Engineer: The target is a CHAD domain-containing protein from Comamonadaceae.

Target sequence: MTHQTSMPTSSSSSSTPEQLTAGYAQLQGFDAALLDAERRLKVAHHDFTRQQGPRPDSVYREVLRLREQSRLLLQQLADLFLREEHRLPRPVIGTPSRR

Starting minibinder: SFLAGMSPAAQLYFRFLAAIERLLPRQDLEFKKQLKKWVEAAARKVRRDRELSREEKRILRRYIRYLLRKIDRGIEESREAERAAQ

The two are predicted to dock like this:
Amino acid sequence: MTHQTSMPTSSSSSSTPEQLTAGYAQLQGFDAALLDAERRLKVAHHDFTRQQGPRPDSVYREVLRLREQSRLLLQQLADLFLREEHRLPRPVIGTPSRR
Amino acid sequence: SFLAGMSPAAQLYFRFLAAIERLLPRQDLEFKKQLKKWVEAAARKVRRDRELSREEKRILRRYIRYLLRKIDRGIEESREAERAAQ
Repeated sequence: MTHQTSMPTSSSSSSTPEQLTAGYAQLQGFDAALLDAERRLKVAHHDFTRQQGPRPDSVYREVLRLREQSRLLLQQLADLFLREEHRLPRPVIGTPSRR
Repeated sequence: SFLAGMSPAAQLYFRFLAAIERLLPRQDLEFKKQLKKWVEAAARKVRRDRELSREEKRILRRYIRYLLRKIDRGIEESREAERAAQ
């Protein structure tokens, strides 16, 4: 039961640049794992369609999991990197809610 | 390396944008739209960032413009693929 999908962004004493740097390194790890898994999926799918291997369900699930983990981590990095947009509250004078 | 010639502040921008560019080709339409919003927010942040030199802002804005064009192309490709699947 080990998963390193989230960063300690709330109660940690790490600075924002340190947290971003650590998150970037983790995202590189996910990206490398994803490229490897996608490569393995391509080969396994080819083998399956030629009746030379099993349906690659486990590799496919691994690809989906890594994609989701990459998305979640990138979301966390974006929230952290862009949060200066939210640090200075401004007086609300008819703030429009537009779609 | 490319990043070694930039300030620490600029390097954080480039790492963020490069991560977006690397993930872009594998994303569905809705996440590509989210990536666009983040790049646009980064563009606004660059404009106001006092730790970036004028030259660093120029380079970052050029990369952002390129990346936005790439994302827009990816969005259009995803929309075309969804139409073709109907």

Analyst: All structures and binding effects here are computed predictions, with nothing measured experimentally.

Engineer: The first trial changes binder arginine 15 to tyrosine, alanine 41 to lysine and lysine 45 to isoleucine. The originals rest against target Tyr24, Leu82 and Phe81, respectively. What happens?

Analyst: Predicted binding is reduced, so the starting design stays. Tyr15 and Lys41 keep the same partners, while Ile45 moves to target Leu82. Leaving Phe81 may hurt, but no substitution is isolated.

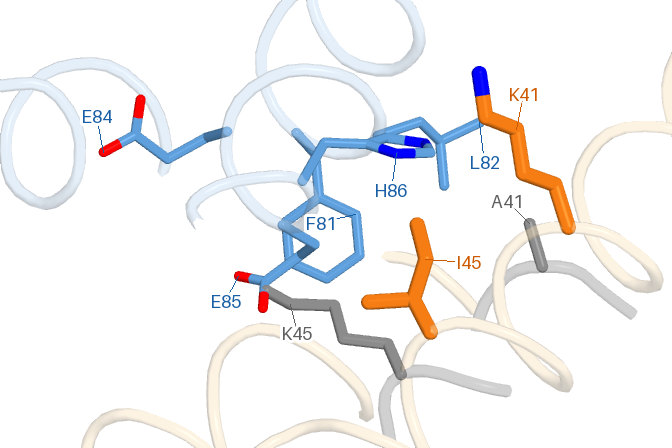
Lysine 45 to isoleucine and alanine 41 to lysine, old side chains gray and new orange, with target Phe81, Leu82 and Glu85 in blue. Each close-up shows one of several predicted models, with close polar atoms joined by dashes; only those that persist from model to model count as bonds in the text.

Engineer: What about arginine 26 to asparagine, in the binder's first helix? The arginine forms a salt bridge with target Glu38.

Analyst: The modelled interaction gets stronger, making this the running best. Asn26 lies against target Arg67 and binder Phe16 reaches target Leu74, though binder Gln27 loses its hydrogen bond to target Arg71. Removing a positive charge near Arg67 may outweigh the lost salt bridge.

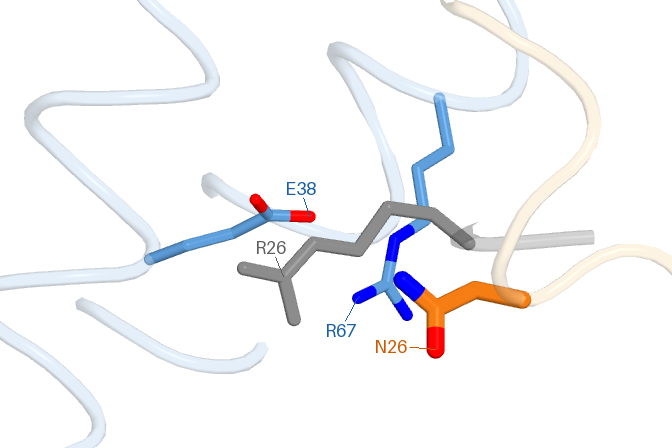
Arginine 26 to asparagine, with target Glu38 and Arg67.

Engineer: The binder's second helix takes phenylalanine 31 to tyrosine, alanine 41 to valine, arginine 44 to phenylalanine and lysine 45 to isoleucine. Phe31 touches target Arg71, and the others collectively meet Phe81, Leu82 and Glu85.

Analyst: Predicted binding is sharply reduced, and no reliable binding arrangement emerges. Losing two positive charges near target Glu85, including Arg44's salt bridge, could contribute.

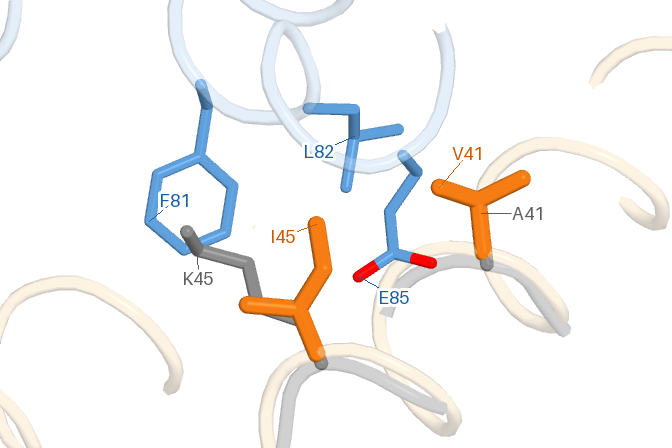
Lysine 45 to isoleucine and alanine 41 to valine, overlaid on the earlier pose beside target Phe81, Leu82 and Glu85.

Engineer: How about methionine 6 to tyrosine, asparagine 26 to phenylalanine and glutamine 27 to arginine? Binder Met6 has no consistent partner, Asn26 meets target Arg67, and Gln27 grazes target Arg71.

Analyst: The modelled interaction gets much weaker. Phe26 only skims target Leu34, Glu38 and Arg67, and packing elsewhere loosens. Arg27 sits near target Arg67, so repulsion is possible, but the individual effects cannot be separated.

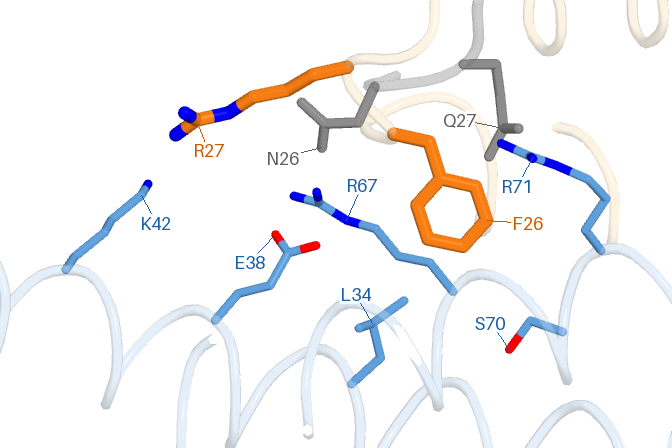
Asparagine 26 to phenylalanine and glutamine 27 to arginine, with target Leu34, Glu38, Arg67 and Arg71.

Engineer: And leucine 23 to glutamine alone? This first-helix leucine sits against target Ser70 and Leu74.

Analyst: That reduces predicted binding. Gln23 keeps Leu74 and hydrogen bonds to target Asp31, but binder Phe16 loses Leu74. In this setting, the new bond may not repay the cost of taking an amide out of water.

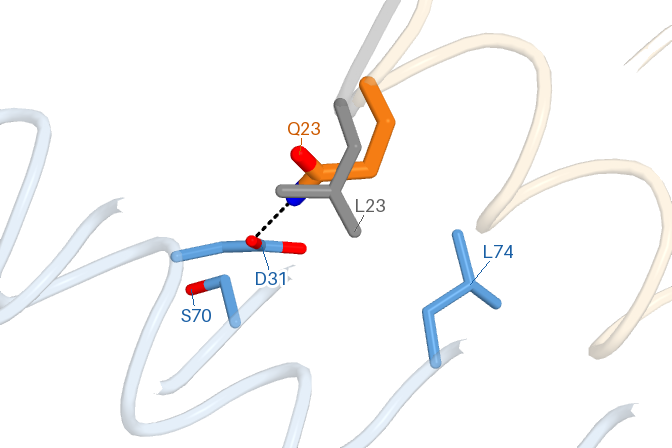
Leucine 23 to glutamine, with target Asp31, Ser70 and Leu74.

Engineer: Binder Phe16, in the same helix, nestles among target Tyr24, Leu74, Ala78, Phe81 and Leu82. What does phenylalanine 16 to tyrosine do?

Analyst: It greatly weakens the modelled interaction. Of those partners, only Ala78 and Phe81 remain. The added hydroxyl probably fits poorly in this largely nonpolar patch.

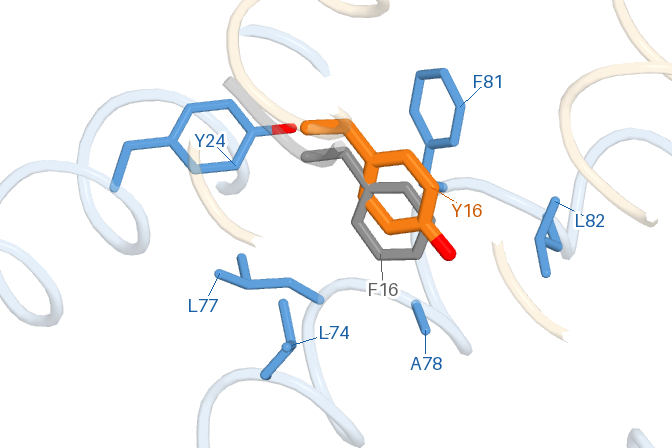
Phenylalanine 16 to tyrosine, with target Tyr24, Leu74, Ala78, Phe81 and Leu82.

Engineer: And phenylalanine 16 to leucine, in that same patch?

Analyst: Predicted binding is again greatly reduced. Leu16 holds target Ala78, Phe81 and Leu82 but misses Tyr24 and Leu74, while binder Lys45 and Arg48 lose target Glu85. Being hydrophobic seems insufficient without the ring's size and shape.

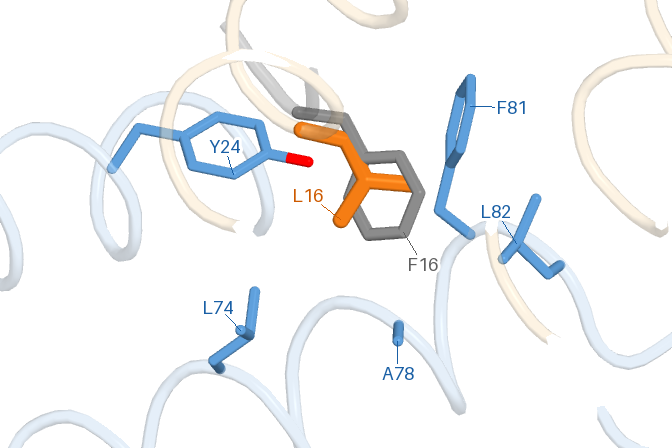
Phenylalanine 16 to leucine, with target Tyr24, Leu74, Ala78, Phe81 and Leu82.

Engineer: Next come leucine 12 to valine, alanine 19 to phenylalanine, tryptophan 38 to isoleucine and alanine 42 to methionine. Leu12 touches target Pro17 and Leu20, Trp38 spans target Leu74, Gln75, Ala78 and Leu82, and both alanines make marginal contact.

Analyst: The modelled interaction is far weaker, and the binder cannot be placed with confidence. Removing the broad tryptophan ring while enlarging two small residues may spoil the fit.

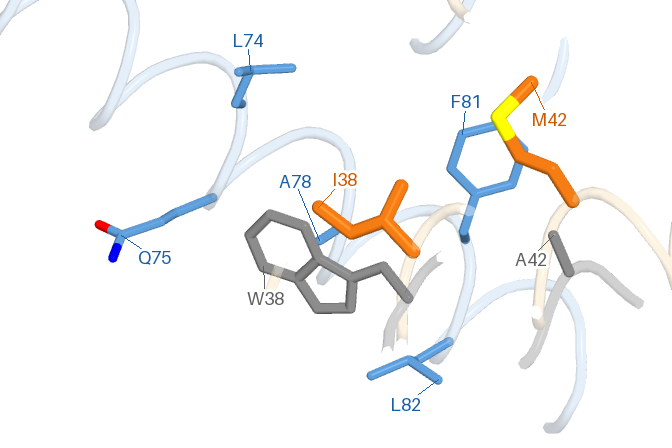
Tryptophan 38 to isoleucine and alanine 42 to methionine, with target Leu74, Gln75, Ala78 and Leu82.

Engineer: What of lysine 45 to leucine by itself? The lysine lies along target Phe81 and Glu85.

Analyst: Predicted binding falls steeply, leaving no dependable pose. Lysine offers both a hydrocarbon stem for packing and a charged tip suited to water or acidic neighbours. Leucine lacks that tip, which may explain the loss.

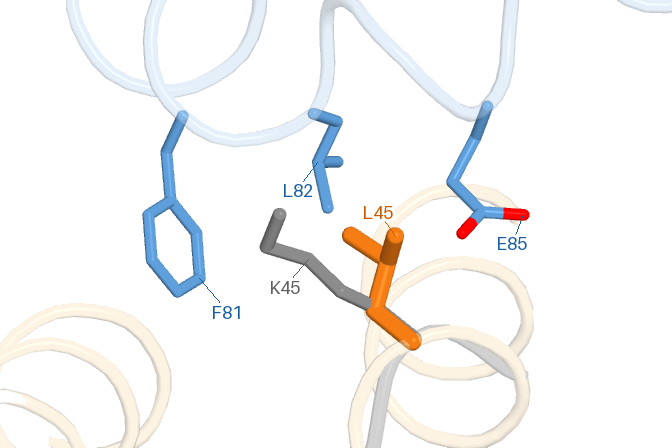
Lysine 45 to leucine, overlaid on the earlier pose beside target Phe81, Leu82 and Glu85.

Engineer: Consider leucine 12 to valine, tyrosine 13 to valine, phenylalanine 16 to tyrosine and phenylalanine 31 to tyrosine. On the target, the originals touch Pro17 and Leu20, Phe81, the nonpolar patch, and Arg71, respectively.

Analyst: The modelled interaction weakens greatly, with no trustworthy placement. Tyr16 is already costly alone, so this says little about the other substitutions.

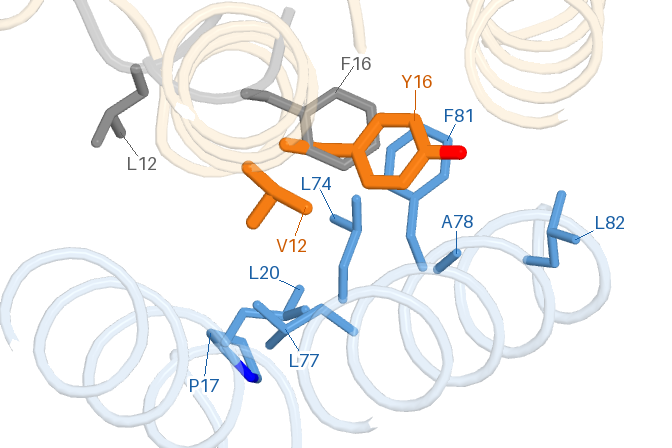
Phenylalanine 16 to tyrosine and leucine 12 to valine, with target Pro17, Leu20, Ala78 and Phe81.

Engineer: What about phenylalanine 16 to methionine, aspartate 28 to tryptophan, alanine 41 to histidine and lysine 45 to asparagine? Phe16 occupies the patch, loop residue Asp28 brushes target Arg71, and the other two cover target Phe81, Leu82 and Glu85.

Analyst: Predicted binding is much reduced, and the geometry is too uncertain to read. Replacing Phe16 and Lys45, both individually sensitive, is a plausible cause.

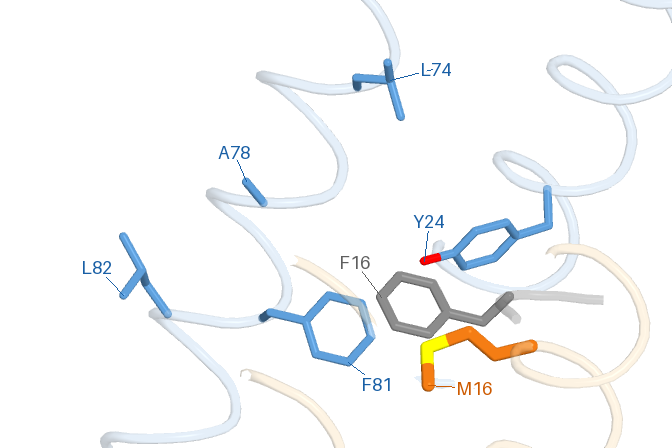
Phenylalanine 16 to methionine, with target Tyr24, Leu74, Ala78, Phe81 and Leu82.

Engineer: Another trial combines leucine 12 to valine, phenylalanine 16 to tyrosine, phenylalanine 31 to glutamate and leucine 35 to valine. The first three originals meet target Pro17 and Leu20, the patch, and Arg71, while Leu35 grazes target Leu74.

Analyst: The result is a far weaker modelled interaction without a credible pose. Glutamate could in principle pair with target Arg71, but any benefit may be masked by Tyr16 or the smaller valines.

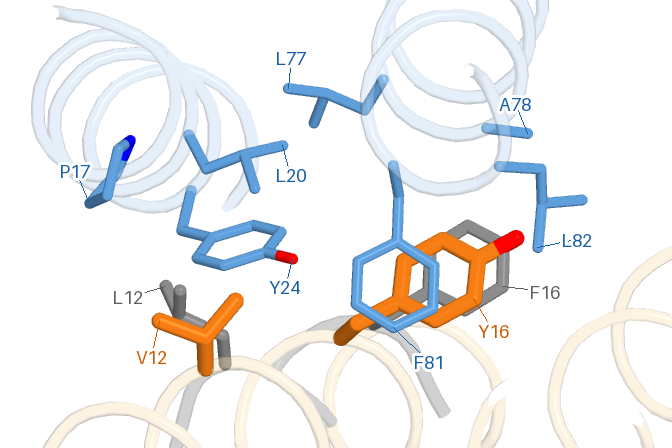
Phenylalanine 16 to tyrosine and leucine 12 to valine, with target Pro17, Leu20, Tyr24 and Phe81.

Engineer: And asparagine 26 to glutamate, alanine 41 to histidine and arginine 48 to asparagine? Asn26 touches target Arg67, Ala41 meets target Leu82 and Glu85, and Arg48 forms salt bridges with target Glu84 and Glu85.

Analyst: Predicted binding is heavily reduced. The binder sits differently, with His41 hydrogen bonding to target Tyr24 and Asp31, and Glu26 finding no lasting partner. Added bulk at 41 and lost salt bridges may disfavor the earlier placement.

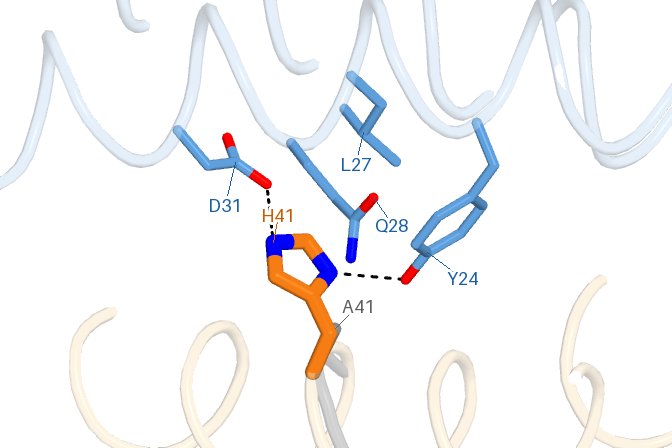
Alanine 41 to histidine, with the old binder overlaid on the new pose near target Tyr24, Leu27, Gln28 and Asp31.

Engineer: Now take leucine 12 to arginine, leucine 23 to glutamine and glutamine 27 to arginine. Leu12 contacts target Pro17 and Leu20, Leu23 contacts target Ser70 and Leu74, and Gln27 skims target Arg71.

Analyst: Predicted binding is improved, and all three join Asn26 in the running best. Gln23 hydrogen bonds to target Asp31 and lies against Leu27 and Leu74. Binder Arg27 hydrogen bonds to target Arg67's backbone despite their like charges, while Arg12 only brushes target Tyr24 and Phe81. Gln23 is unfavorable alone, so its effect probably depends on its companions, or they outweigh it.

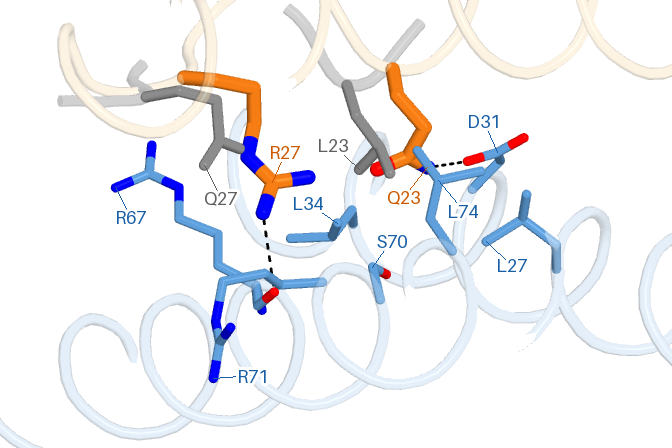
Leucine 23 to glutamine and glutamine 27 to arginine, with target Leu27, Asp31, Arg67 and Leu74.

Engineer: What follows from phenylalanine 16 to leucine, phenylalanine 31 to aspartate and tryptophan 38 to phenylalanine? Phe16 now touches target Ala78, Phe81 and Leu82, Phe31 meets target Arg71, and Trp38 still covers target Leu74, Gln75, Ala78 and Leu82.

Analyst: The modelled interaction becomes much weaker. Asp31 of the binder gains a salt bridge to Arg71, but Leu16 loses Leu82, and Phe38 loses Leu74 and Gln75. The charge pair apparently cannot make up for thinner packing.

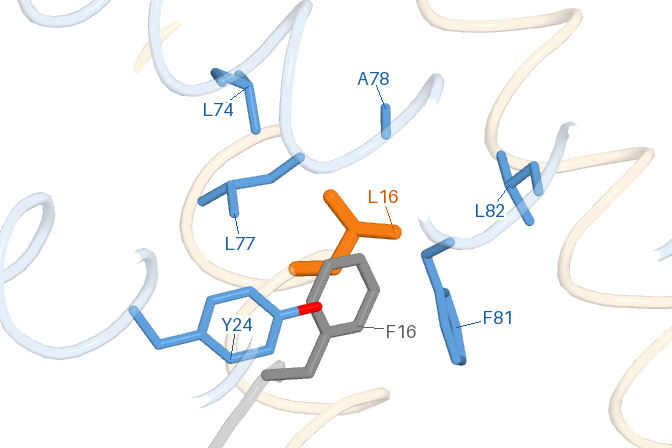
Phenylalanine 16 to leucine, with target Ala78, Phe81 and Leu82.

Engineer: How about arginine 22 to asparagine, asparagine 26 to phenylalanine, phenylalanine 31 to serine and glutamate 51 to arginine? Arg22 forms a salt bridge with target Asp31, Asn26 now hydrogen bonds to target Glu38 and Arg67, Phe31 touches target Arg71, and loop residue Glu51 has no regular partner.

Analyst: The modelled interaction gets stronger, and all four enter the running best. In a shifted pose, Phe26 rests on target Leu34, Leu35 and Glu38, keeping its backbone hydrogen bond to Arg67. Binder Gln23 adds a hydrogen bond to target Ser70, and Arg27 moves onto target Arg71. Asn22 and Ser31 make only glancing contact. Covering the two leucines may help, although Phe26 is not isolated and fails to settle there in the earlier combination.

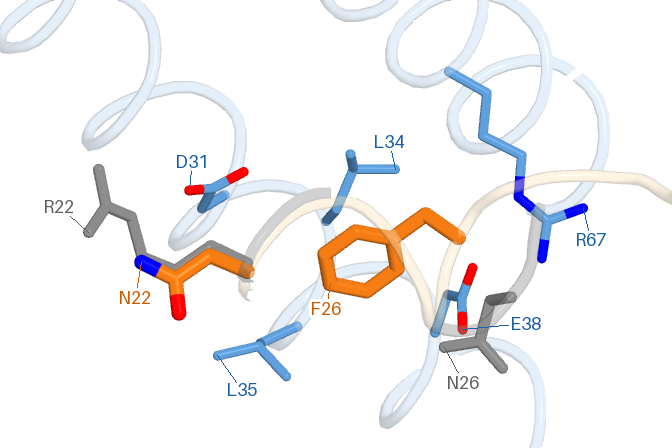
Asparagine 26 to phenylalanine and arginine 22 to asparagine, with the old binder overlaid on the new pose near target Asp31, Leu34, Leu35 and Glu38.

Engineer: And isoleucine 20 to arginine? This first-helix residue lightly touches target Leu74.

Analyst: Predicted binding is greatly reduced. The binder adopts another pose, where Arg20 has no stable target contact. So faint an original contact hardly explains this; perhaps isoleucine supports the binder's own fold.

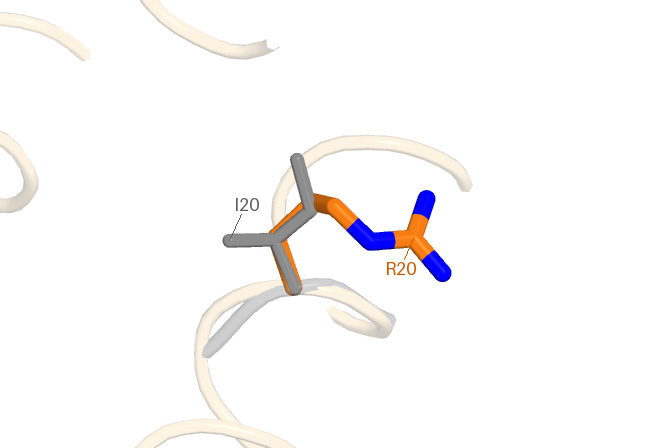
Isoleucine 20 to arginine, with the old binder overlaid on the new pose and no target residue near enough to draw.

Engineer: Which design comes out best overall?

Analyst: The one carrying Arg12, Asn22, Gln23, Phe26, Arg27, Ser31 and Arg51. Its predicted binding is greatly improved over the start, and its interface is confidently modelled.

Final sequence: SFLAGMSPAAQRYFRFLAAIENQLPFRDLESKKQLKKWVEAAARKVRRDRRLSREEKRILRRYIRYLLRKIDRGIEESREAERAAQ

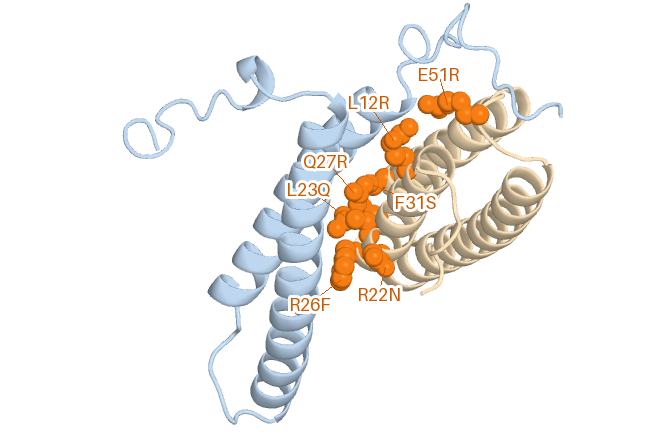
The final complex, with the target pale blue, the binder pale orange and side chains that differ from the start as orange spheres.

Engineer: What does this target want from a binder?

Analyst: The predictions favor large aromatics over target Leu74, Ala78, Phe81 and Leu82: phenylalanine at binder position 16 and, less directly supported, tryptophan at 38. Around them, binder Tyr13 meets target Phe81, Arg15 and Ala19 meet target Tyr24, and small Ala41 and charged Lys45 meet target Leu82.

In suitable combinations, they also favor glutamine at 23 bonding to target Asp31 and Ser70, phenylalanine at 26 covering target Leu34 and Leu35, and arginine at 27 lying along target Arg71.

They disfavor shrinking Phe16 or giving it a hydroxyl, putting leucine at 45, and putting arginine at 20. Trading broad nonpolar packing for a new hydrogen bond or salt bridge is not reliably rewarded.